# Reading a nanobody interface on tRNA pseudouridine synthase A

An aspartate set in a beta strand marks the site studied here, a patch of charged, polar and hydrophobic side chains on tRNA pseudouridine synthase A from Eubacteriales. The binder is a nanobody. All structures and changes in binding described here are computed, not measured.

Target sequence: MYSYKCITTYNGTKYNGWQKQGNTPNTLQGKLEDTISRMLNENVEITGSGRTDAGVHALNQVFNFKCSKQLEDNFADELNGYLPKDIRIISCESCSDRFHARLNATEKVYQYRIDTSAYGNPFMRDTAHHVPETLDIEAMKKGASYFIGTHDFKSFCSNKKMKKSSVRTVYDISFDYSEANSLLSITFRGNGFLYNMVRIMVGTLIEIGLHKRDTESITAALEGKDRALAGHTAPPNGLFLADVLYKE

Starting nanobody: QVQLQESGGGLVQAGGSLRLSCTASGRTIRGYSMGWFRQAPGKDREFVAAISAYDDNTDNAGSVKGRFTISRDNAKNTVYLQMNSLKPEDTAVYYCAARRGGISPKESEYDYWGQGTQVTVSS

This is the structural model for those sequences.
Amino acid sequence: MYSYKCITTYNGTKYNGWQKQGNTPNTLQGKLEDTISRMLNENVEITGSGRTDAGVHALNQVFNFKCSKQLEDNFADELNGYLPKDIRIISCESCSDRFHARLNATEKVYQYRIDTSAYGNPFMRDTAHHVPETLDIEAMKKGASYFIGTHDFKSFCSNKKMKKSSVRTVYDISFDYSEANSLLSITFRGNGFLYNMVRIMVGTLIEIGLHKRDTESITAALEGKDRALAGHTAPPNGLFLADVLYKE
Amino acid sequence: QVQLQESGGGLVQAGGSLRLSCTASGRTIRGYSMGWFRQAPGKDREFVAAISAYDDNTDNAGSVKGRFTISRDNAKNTVYLQMNSLKPEDTAVYYCAARRGGISPKESEYDYWGQGTQVTVSS
């Protein structure tokens, strides 16, 4: 068996998320597995670094798979020839048989994009969340600082069935505002994120930016360990899986 | 710790072109958004251009839009600034900078800086 590590980028708008499901063929994992399996004439299962929900995008999603054939150097180009145009393979390279896209990841980076224009930019409607109200970005930065470090993020997780630890480490949250494009980008770096965690963090920050919630409410939410203490879940169309990092 | 070294500066006539390079050592620039800033004599350092760590998105200061292009080559651990249609107002020391996170025009948000390279545009 030969092992491969691939990087893919996709616009998630028309897909029911990454994770293959029995009730829909329209997932990123499903499209990739089907296309690769047909090209290689064998059953191929892929392992992603993490799930992206319905409507969530990726700039650099990582997956790995094993197959019985040694792939040609142009495999990524050939795979792109069969994939829908909203899914592209950036690279596909040999990797260790022990490589696991999810378990070996040391850092994940998400970016959330907010269209701050008054009217809404129709060229960003699928890839940015439109918030026409004026956001107090400095208040949002102050609130975001309370997320930094190691905390129990149970209040910022949608999945109550989760039995595993809800403790995560957030390394950095950075804000980039383009006045020219009326676009606010918030970049989250961490060791891993819980289900809907980034979207709930963004929803909470938006509420702070709109002065509907105090910055200190983030501390109260972290301490209280109750989803009801956090803000709303921001829409998926603004969220990008921006990068996944591994040890060399 | 990322160590940055600019090169490619020099003297050029107005209307000319230069290409600046910024080579990193110590760590790869993968995972870093990269920026170019410049400082003219007696003036504050100002934003020129930036490129995303995560895709090909770029941003340029209005004064250089259409004339300067930032690019990166992660395999060579290098960031470039192609400067076309140079004007005497472009005369400055040009600095390369790196940050974790997205693009930013704010110099205070960059963690690593080069020593700079002089660009002089004669009339």

Numbering runs sequentially along each chain, not by an antibody scheme. Each variant mutates the template, the best nanobody so far.

At the outset, binder R30, D55 and R100 form salt bridges with target D243, R113 and E107, respectively. Binder Y54 lies against target V109, T187, A242 and D243, while binder I103 rests on the strand aspartate, target D176.

## Variant 1

What does G102→R + P105→K in CDR3 do?

Result: The modelled interaction gets much weaker, and the template stays. Binder G102 originally grazes target S174 and T187, and binder P105 grazes target D176. The variant has no reliable pose. Replacing glycine and proline with long, charged residues may crowd the interface or reshape the loop.

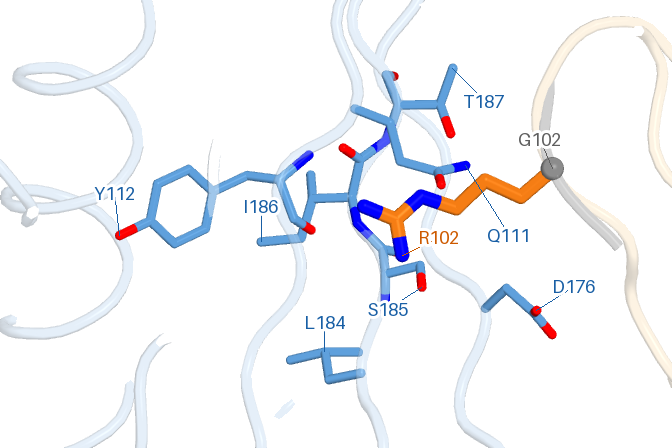
G102→R on the earlier pose near target Q111, D176 and T187, with old side chains gray, new ones orange and target residues blue. In every panel, a dashed line is a polar contact in that particular model; the text goes by what most predictions agree on, which may be fewer bonds.

## Variant 2

How does D55→A in CDR2 + I103→M in CDR3 compare?

Result: The modelled interaction strengthens, making this the template. Binder A55 gives up the salt bridge to target R113 and only brushes that area. Binder M103 keeps the packing on target D176 and adds a backbone hydrogen bond to it.

The pose shifts, bringing binder R30, S52 and Y54 against target N60, D176 and L59, respectively. Binder Y54 loses its backbone hydrogen bond to target N60, and binder K106 moves away from the like-charged target K141. Better overall seating may outweigh the lost bonds.

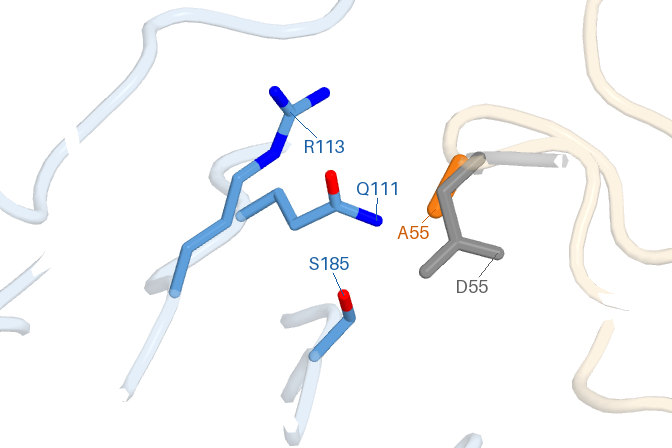
D55→A beside target Q111, R113 and S185, with the old binder laid onto the new pose.

## Variant 3

What follows from Y54→M + N57→S, both in CDR2?

Result: Predicted binding weakens sharply, so the template is kept. Binder Y54 packs across target L59, V109, T187 and A242 and hydrogen-bonds to D243. Binder N57 touches target S178 and bonds to the D176 backbone. No dependable pose emerges for the variant, perhaps because methionine lacks tyrosine's ring and hydroxyl while serine has less reach than asparagine.

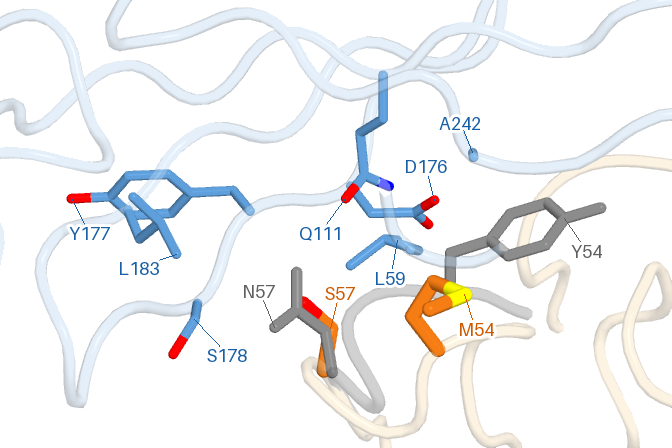
Y54→M + N57→S on the earlier pose near target L59, D176, S178 and A242.

## Variant 4

What about R27→M in CDR1 + Y54→S in CDR2?

Result: The modelled interaction is far weaker, and the template stands. The variant's placement is uncertain. Binder R27 only skims target E248, so the likelier cause is at binder position 54, where serine is too small to cover target V109 and A242.

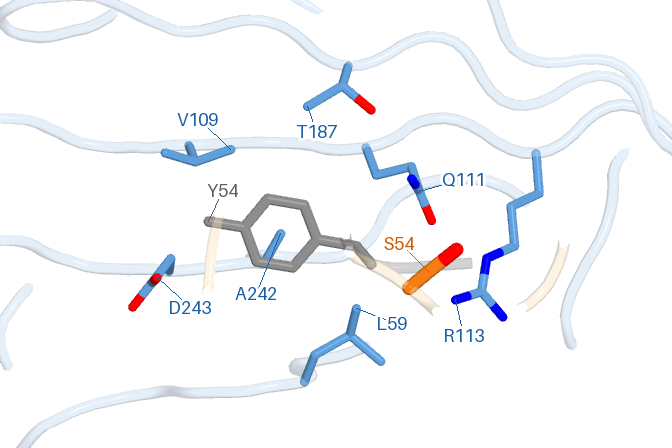
Y54→S on the earlier pose near target V109, A242 and D243.

## Variant 5

How does the nanobody respond to R30→K in CDR1 + S52→Y in CDR2?

Result: A large drop in predicted binding leaves the template unchanged, and the variant finds no convincing pose. Binder R30 lies on target N60 and pairs with D243; lysine keeps the charge but may miss that geometry. Binder S52 sits against target D176, where tyrosine may not fit.

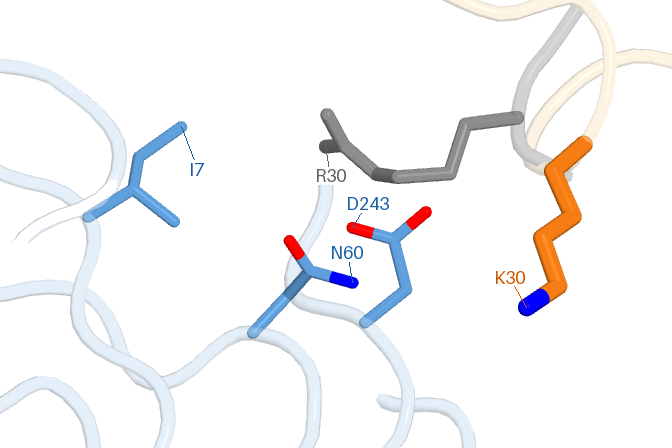
R30→K near target I7, N60 and D243.

## Variant 6

What happens with Y54→H in CDR2 + M103→W in CDR3?

Result: The modelled interaction weakens greatly, and neither mutation is kept. Without a trustworthy pose, new contacts are unknown. Histidine may fall short of binder Y54's bond to target D243, and rigid tryptophan may not settle against target D176 as flexible methionine does.

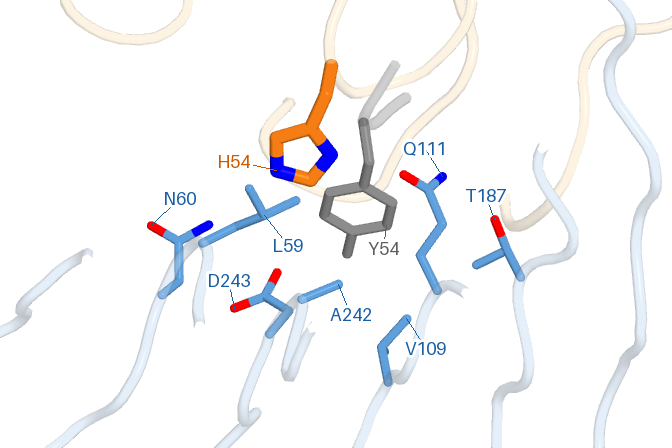
Y54→H on the earlier pose near target V109, A242 and D243.

## Variant 7

Where does N57→D in CDR2 + M103→I in CDR3 lead?

Result: Predicted binding is much weaker, so the template holds. Binder D57 loses the hydrogen bond to target D176 and hardly touches it or S178, plausibly because the aspartates repel. Binder I103 retains the backbone bond to target D176 but not the packing. Binder S52 and Y54 slip off target D176 and L59, respectively, and binder R30 trades packing on target N60 for a hydrogen bond.

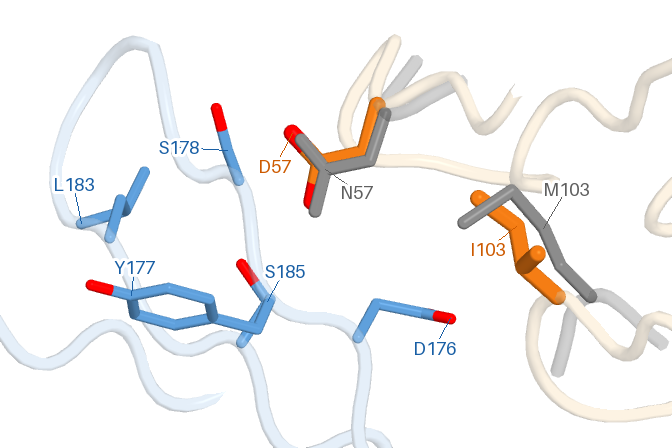
N57→D + M103→I near target D176, Y177 and S178.

## Variant 8

What is the effect of R30→Y in CDR1 + M103→V in CDR3?

Result: The modelled interaction becomes far weaker, with no credible pose, and the template remains. Tyrosine cannot reproduce binder R30's salt bridge to target D243. Short, branched valine may also cover target D176 less well than methionine.

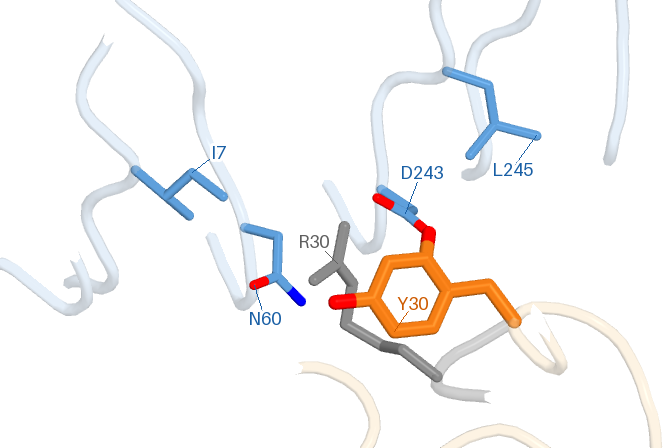
R30→Y near target N60, D243 and L245.

## Variant 9

How does N57→F in CDR2 + P105→A in CDR3 fare?

Result: The modelled interaction gets stronger, and both mutations enter the template. Binder F57 gives up the hydrogen bond to target D176 but still packs on D176 and S178, now extending to Y177, L183 and S185. This broader surface probably suits a flat hydrophobic ring. Binder position 105 has no lasting contact before or after, though alanine could alter the loop.

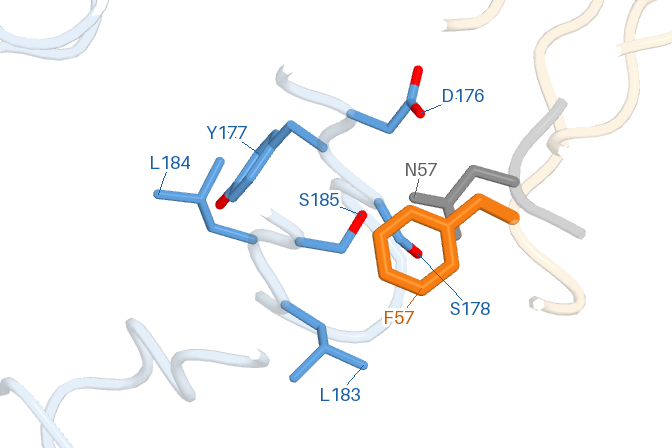
N57→F among target D176, Y177, S178, L183 and S185.

## Variant 10

What comes of S52→F + A53→H, neighbours in CDR2?

Result: Predicted binding falls steeply, and the template is retained. Binder S52 and A53 only graze target D176 and Q111, respectively. In the variant, binder F52 packs on target D176, and binder H53 packs on and hydrogen-bonds to target T187, but binder F57 loses target Y177. The added bulk may unseat the loop, though these contacts hardly explain so large a drop.

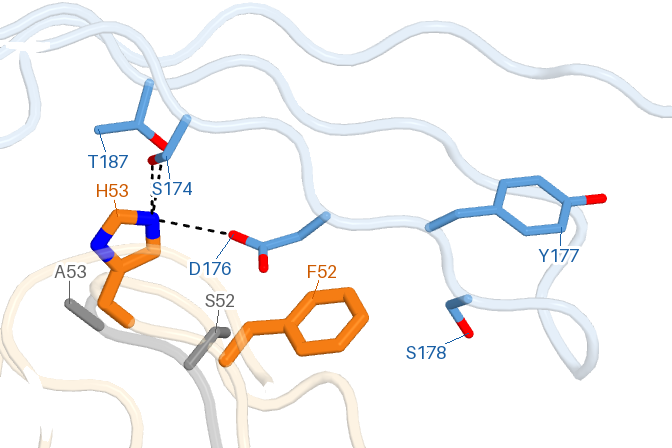
S52→F + A53→H near target D176, Y177 and T187.

## Variant 11

What does S52→A + A55→T in CDR2 change?

Result: A stronger modelled interaction makes this the new template. Binder A52 packs on target D176, which serine only grazed. Binder T55 still just brushes target Q111 and R113, and now S185. A snug methyl group at binder position 52 may help, but the mutations' contributions cannot be separated.

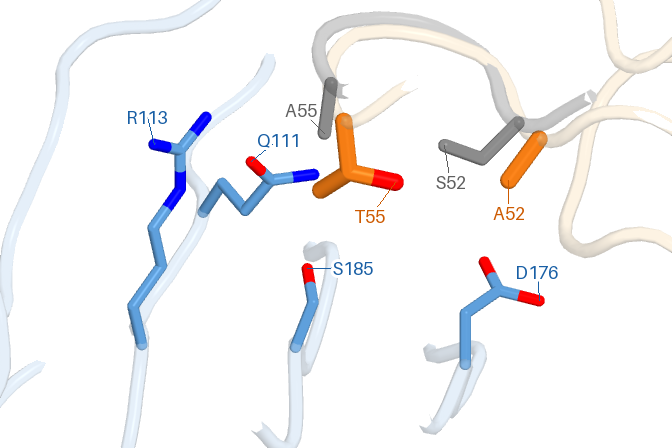
S52→A + A55→T near target Q111, R113, D176 and S185.

## Variant 12

How does G102→R + M103→I in CDR3 turn out?

Result: The modelled interaction is much weaker, so both mutations are dropped. In the template, binder G102 and M103 make backbone hydrogen bonds to target S174 and D176, respectively. The variant has no reliable pose. As in variant 1, arginine may obstruct the close approach that glycine allows.

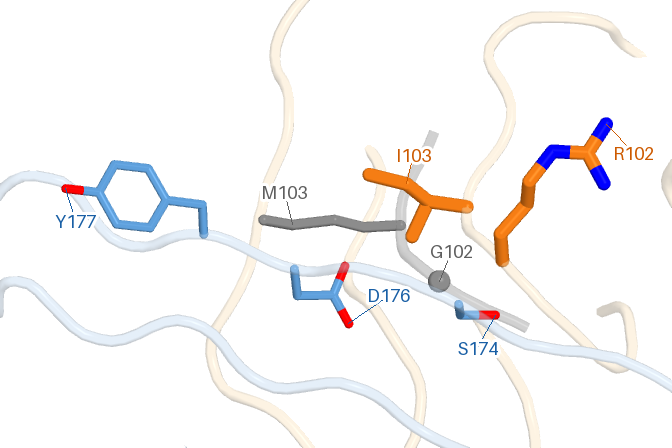
G102→R + M103→I near target S174, D176 and Y177.

## Variant 13

What happens when CDR2 takes Y54→H + F57→W?

Result: Predicted binding weakens substantially, and the template stays. Binder H54 still packs on target A242 and D243 but loses V109 and the hydrogen bond to D243. Binder W57 keeps phenylalanine's contacts and adds target L184, while binder A52 leaves target D176. The larger ring apparently cannot offset these losses and may contribute to them.

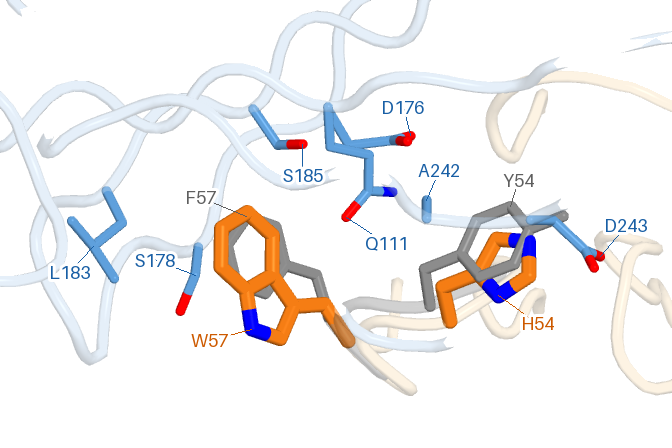
Y54→H + F57→W near target D176, L183, A242 and D243.

## Variant 14

How does Y54→S in CDR2 + G101→L in CDR3 compare?

Result: The modelled interaction gets far weaker, leaving the template in place. No dependable pose is found. Serine removes the ring that covers target V109 and A242, and leucine may crowd the spot where binder G101 skims target D172 and S174.

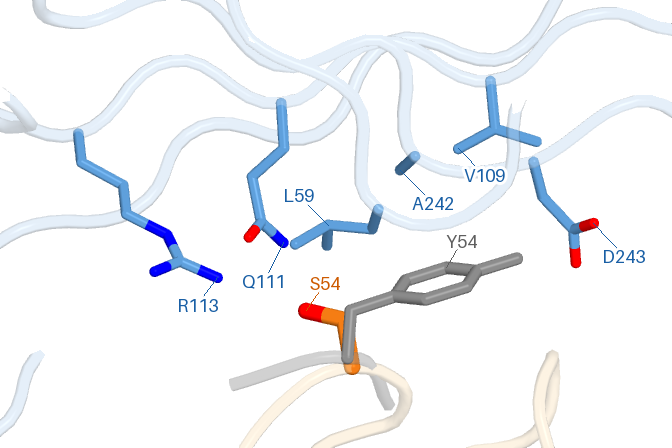
Y54→S on the earlier pose near target V109, A242 and D243.

## Variant 15

What follows from G31→N in CDR1 + Y54→S in CDR2?

Result: Predicted binding drops sharply, the pose is uncertain, and the template is unchanged. Binder G31 only brushes target D243, whereas binder Y54 packs on it and hydrogen-bonds to it. Every Y54 replacement accompanies a large predicted loss, which implicates the tyrosine, although it is never mutated alone.

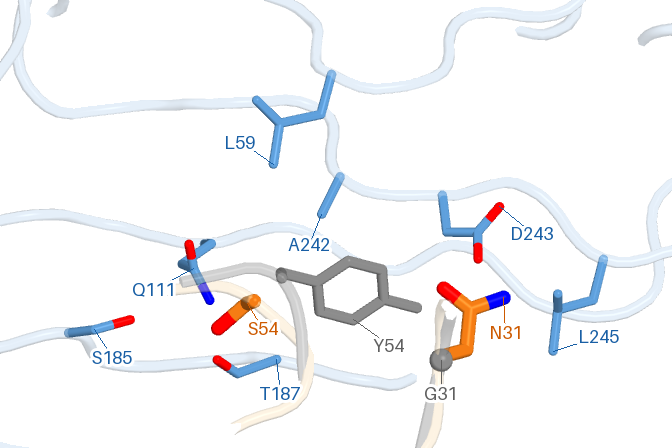
G31→N + Y54→S on the earlier pose near target L59, A242, D243 and L245.

## The final design

The best design is variant 11, carrying S52→A + D55→T + N57→F + I103→M + P105→A. Its modelled interaction is far stronger than the starting nanobody's, and its interface is confidently predicted.

Final sequence: QVQLQESGGGLVQAGGSLRLSCTASGRTIRGYSMGWFRQAPGKDREFVAAIAAYTDFTDNAGSVKGRFTISRDNAKNTVYLQMNSLKPEDTAVYYCAARRGGMSAKESEYDYWGQGTQVTVSS

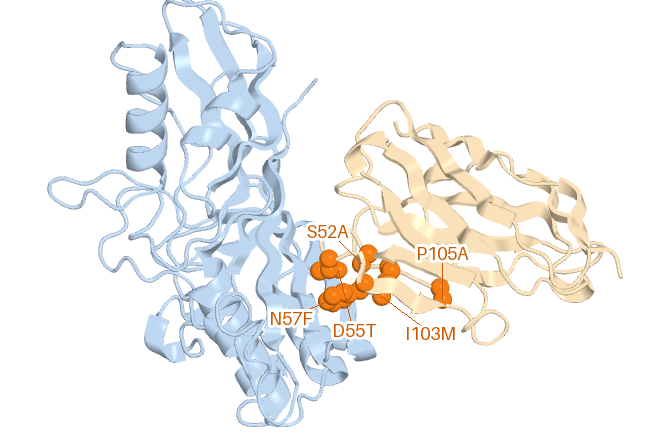
The final complex, with the target pale blue, the binder pale orange and side chains that differ from the start as orange spheres.

## What this target wants

The predictions favor tyrosine at binder position 54, covering target V109 and A242 and bonding to D243, with binder R30 pairing with the same aspartate. Binder R100 bridges to target E107 despite lying against the like-charged R189, but its importance is untested.

Around target D176, they favor uncharged residues that fit closely: small alanine at binder position 52, phenylalanine at 57 reaching target Y177 and L183, and glycine and methionine at binder 102 and 103 making backbone hydrogen bonds. A small neutral residue serves at binder 55, so the salt bridge to target R113 appears dispensable.

The predictions disfavor replacing binder R30 or Y54, adding bulk at binder 52, 53, 101 or 102, and placing a negative charge at binder 57. Because mutations come in pairs throughout, each single-position preference remains an inference.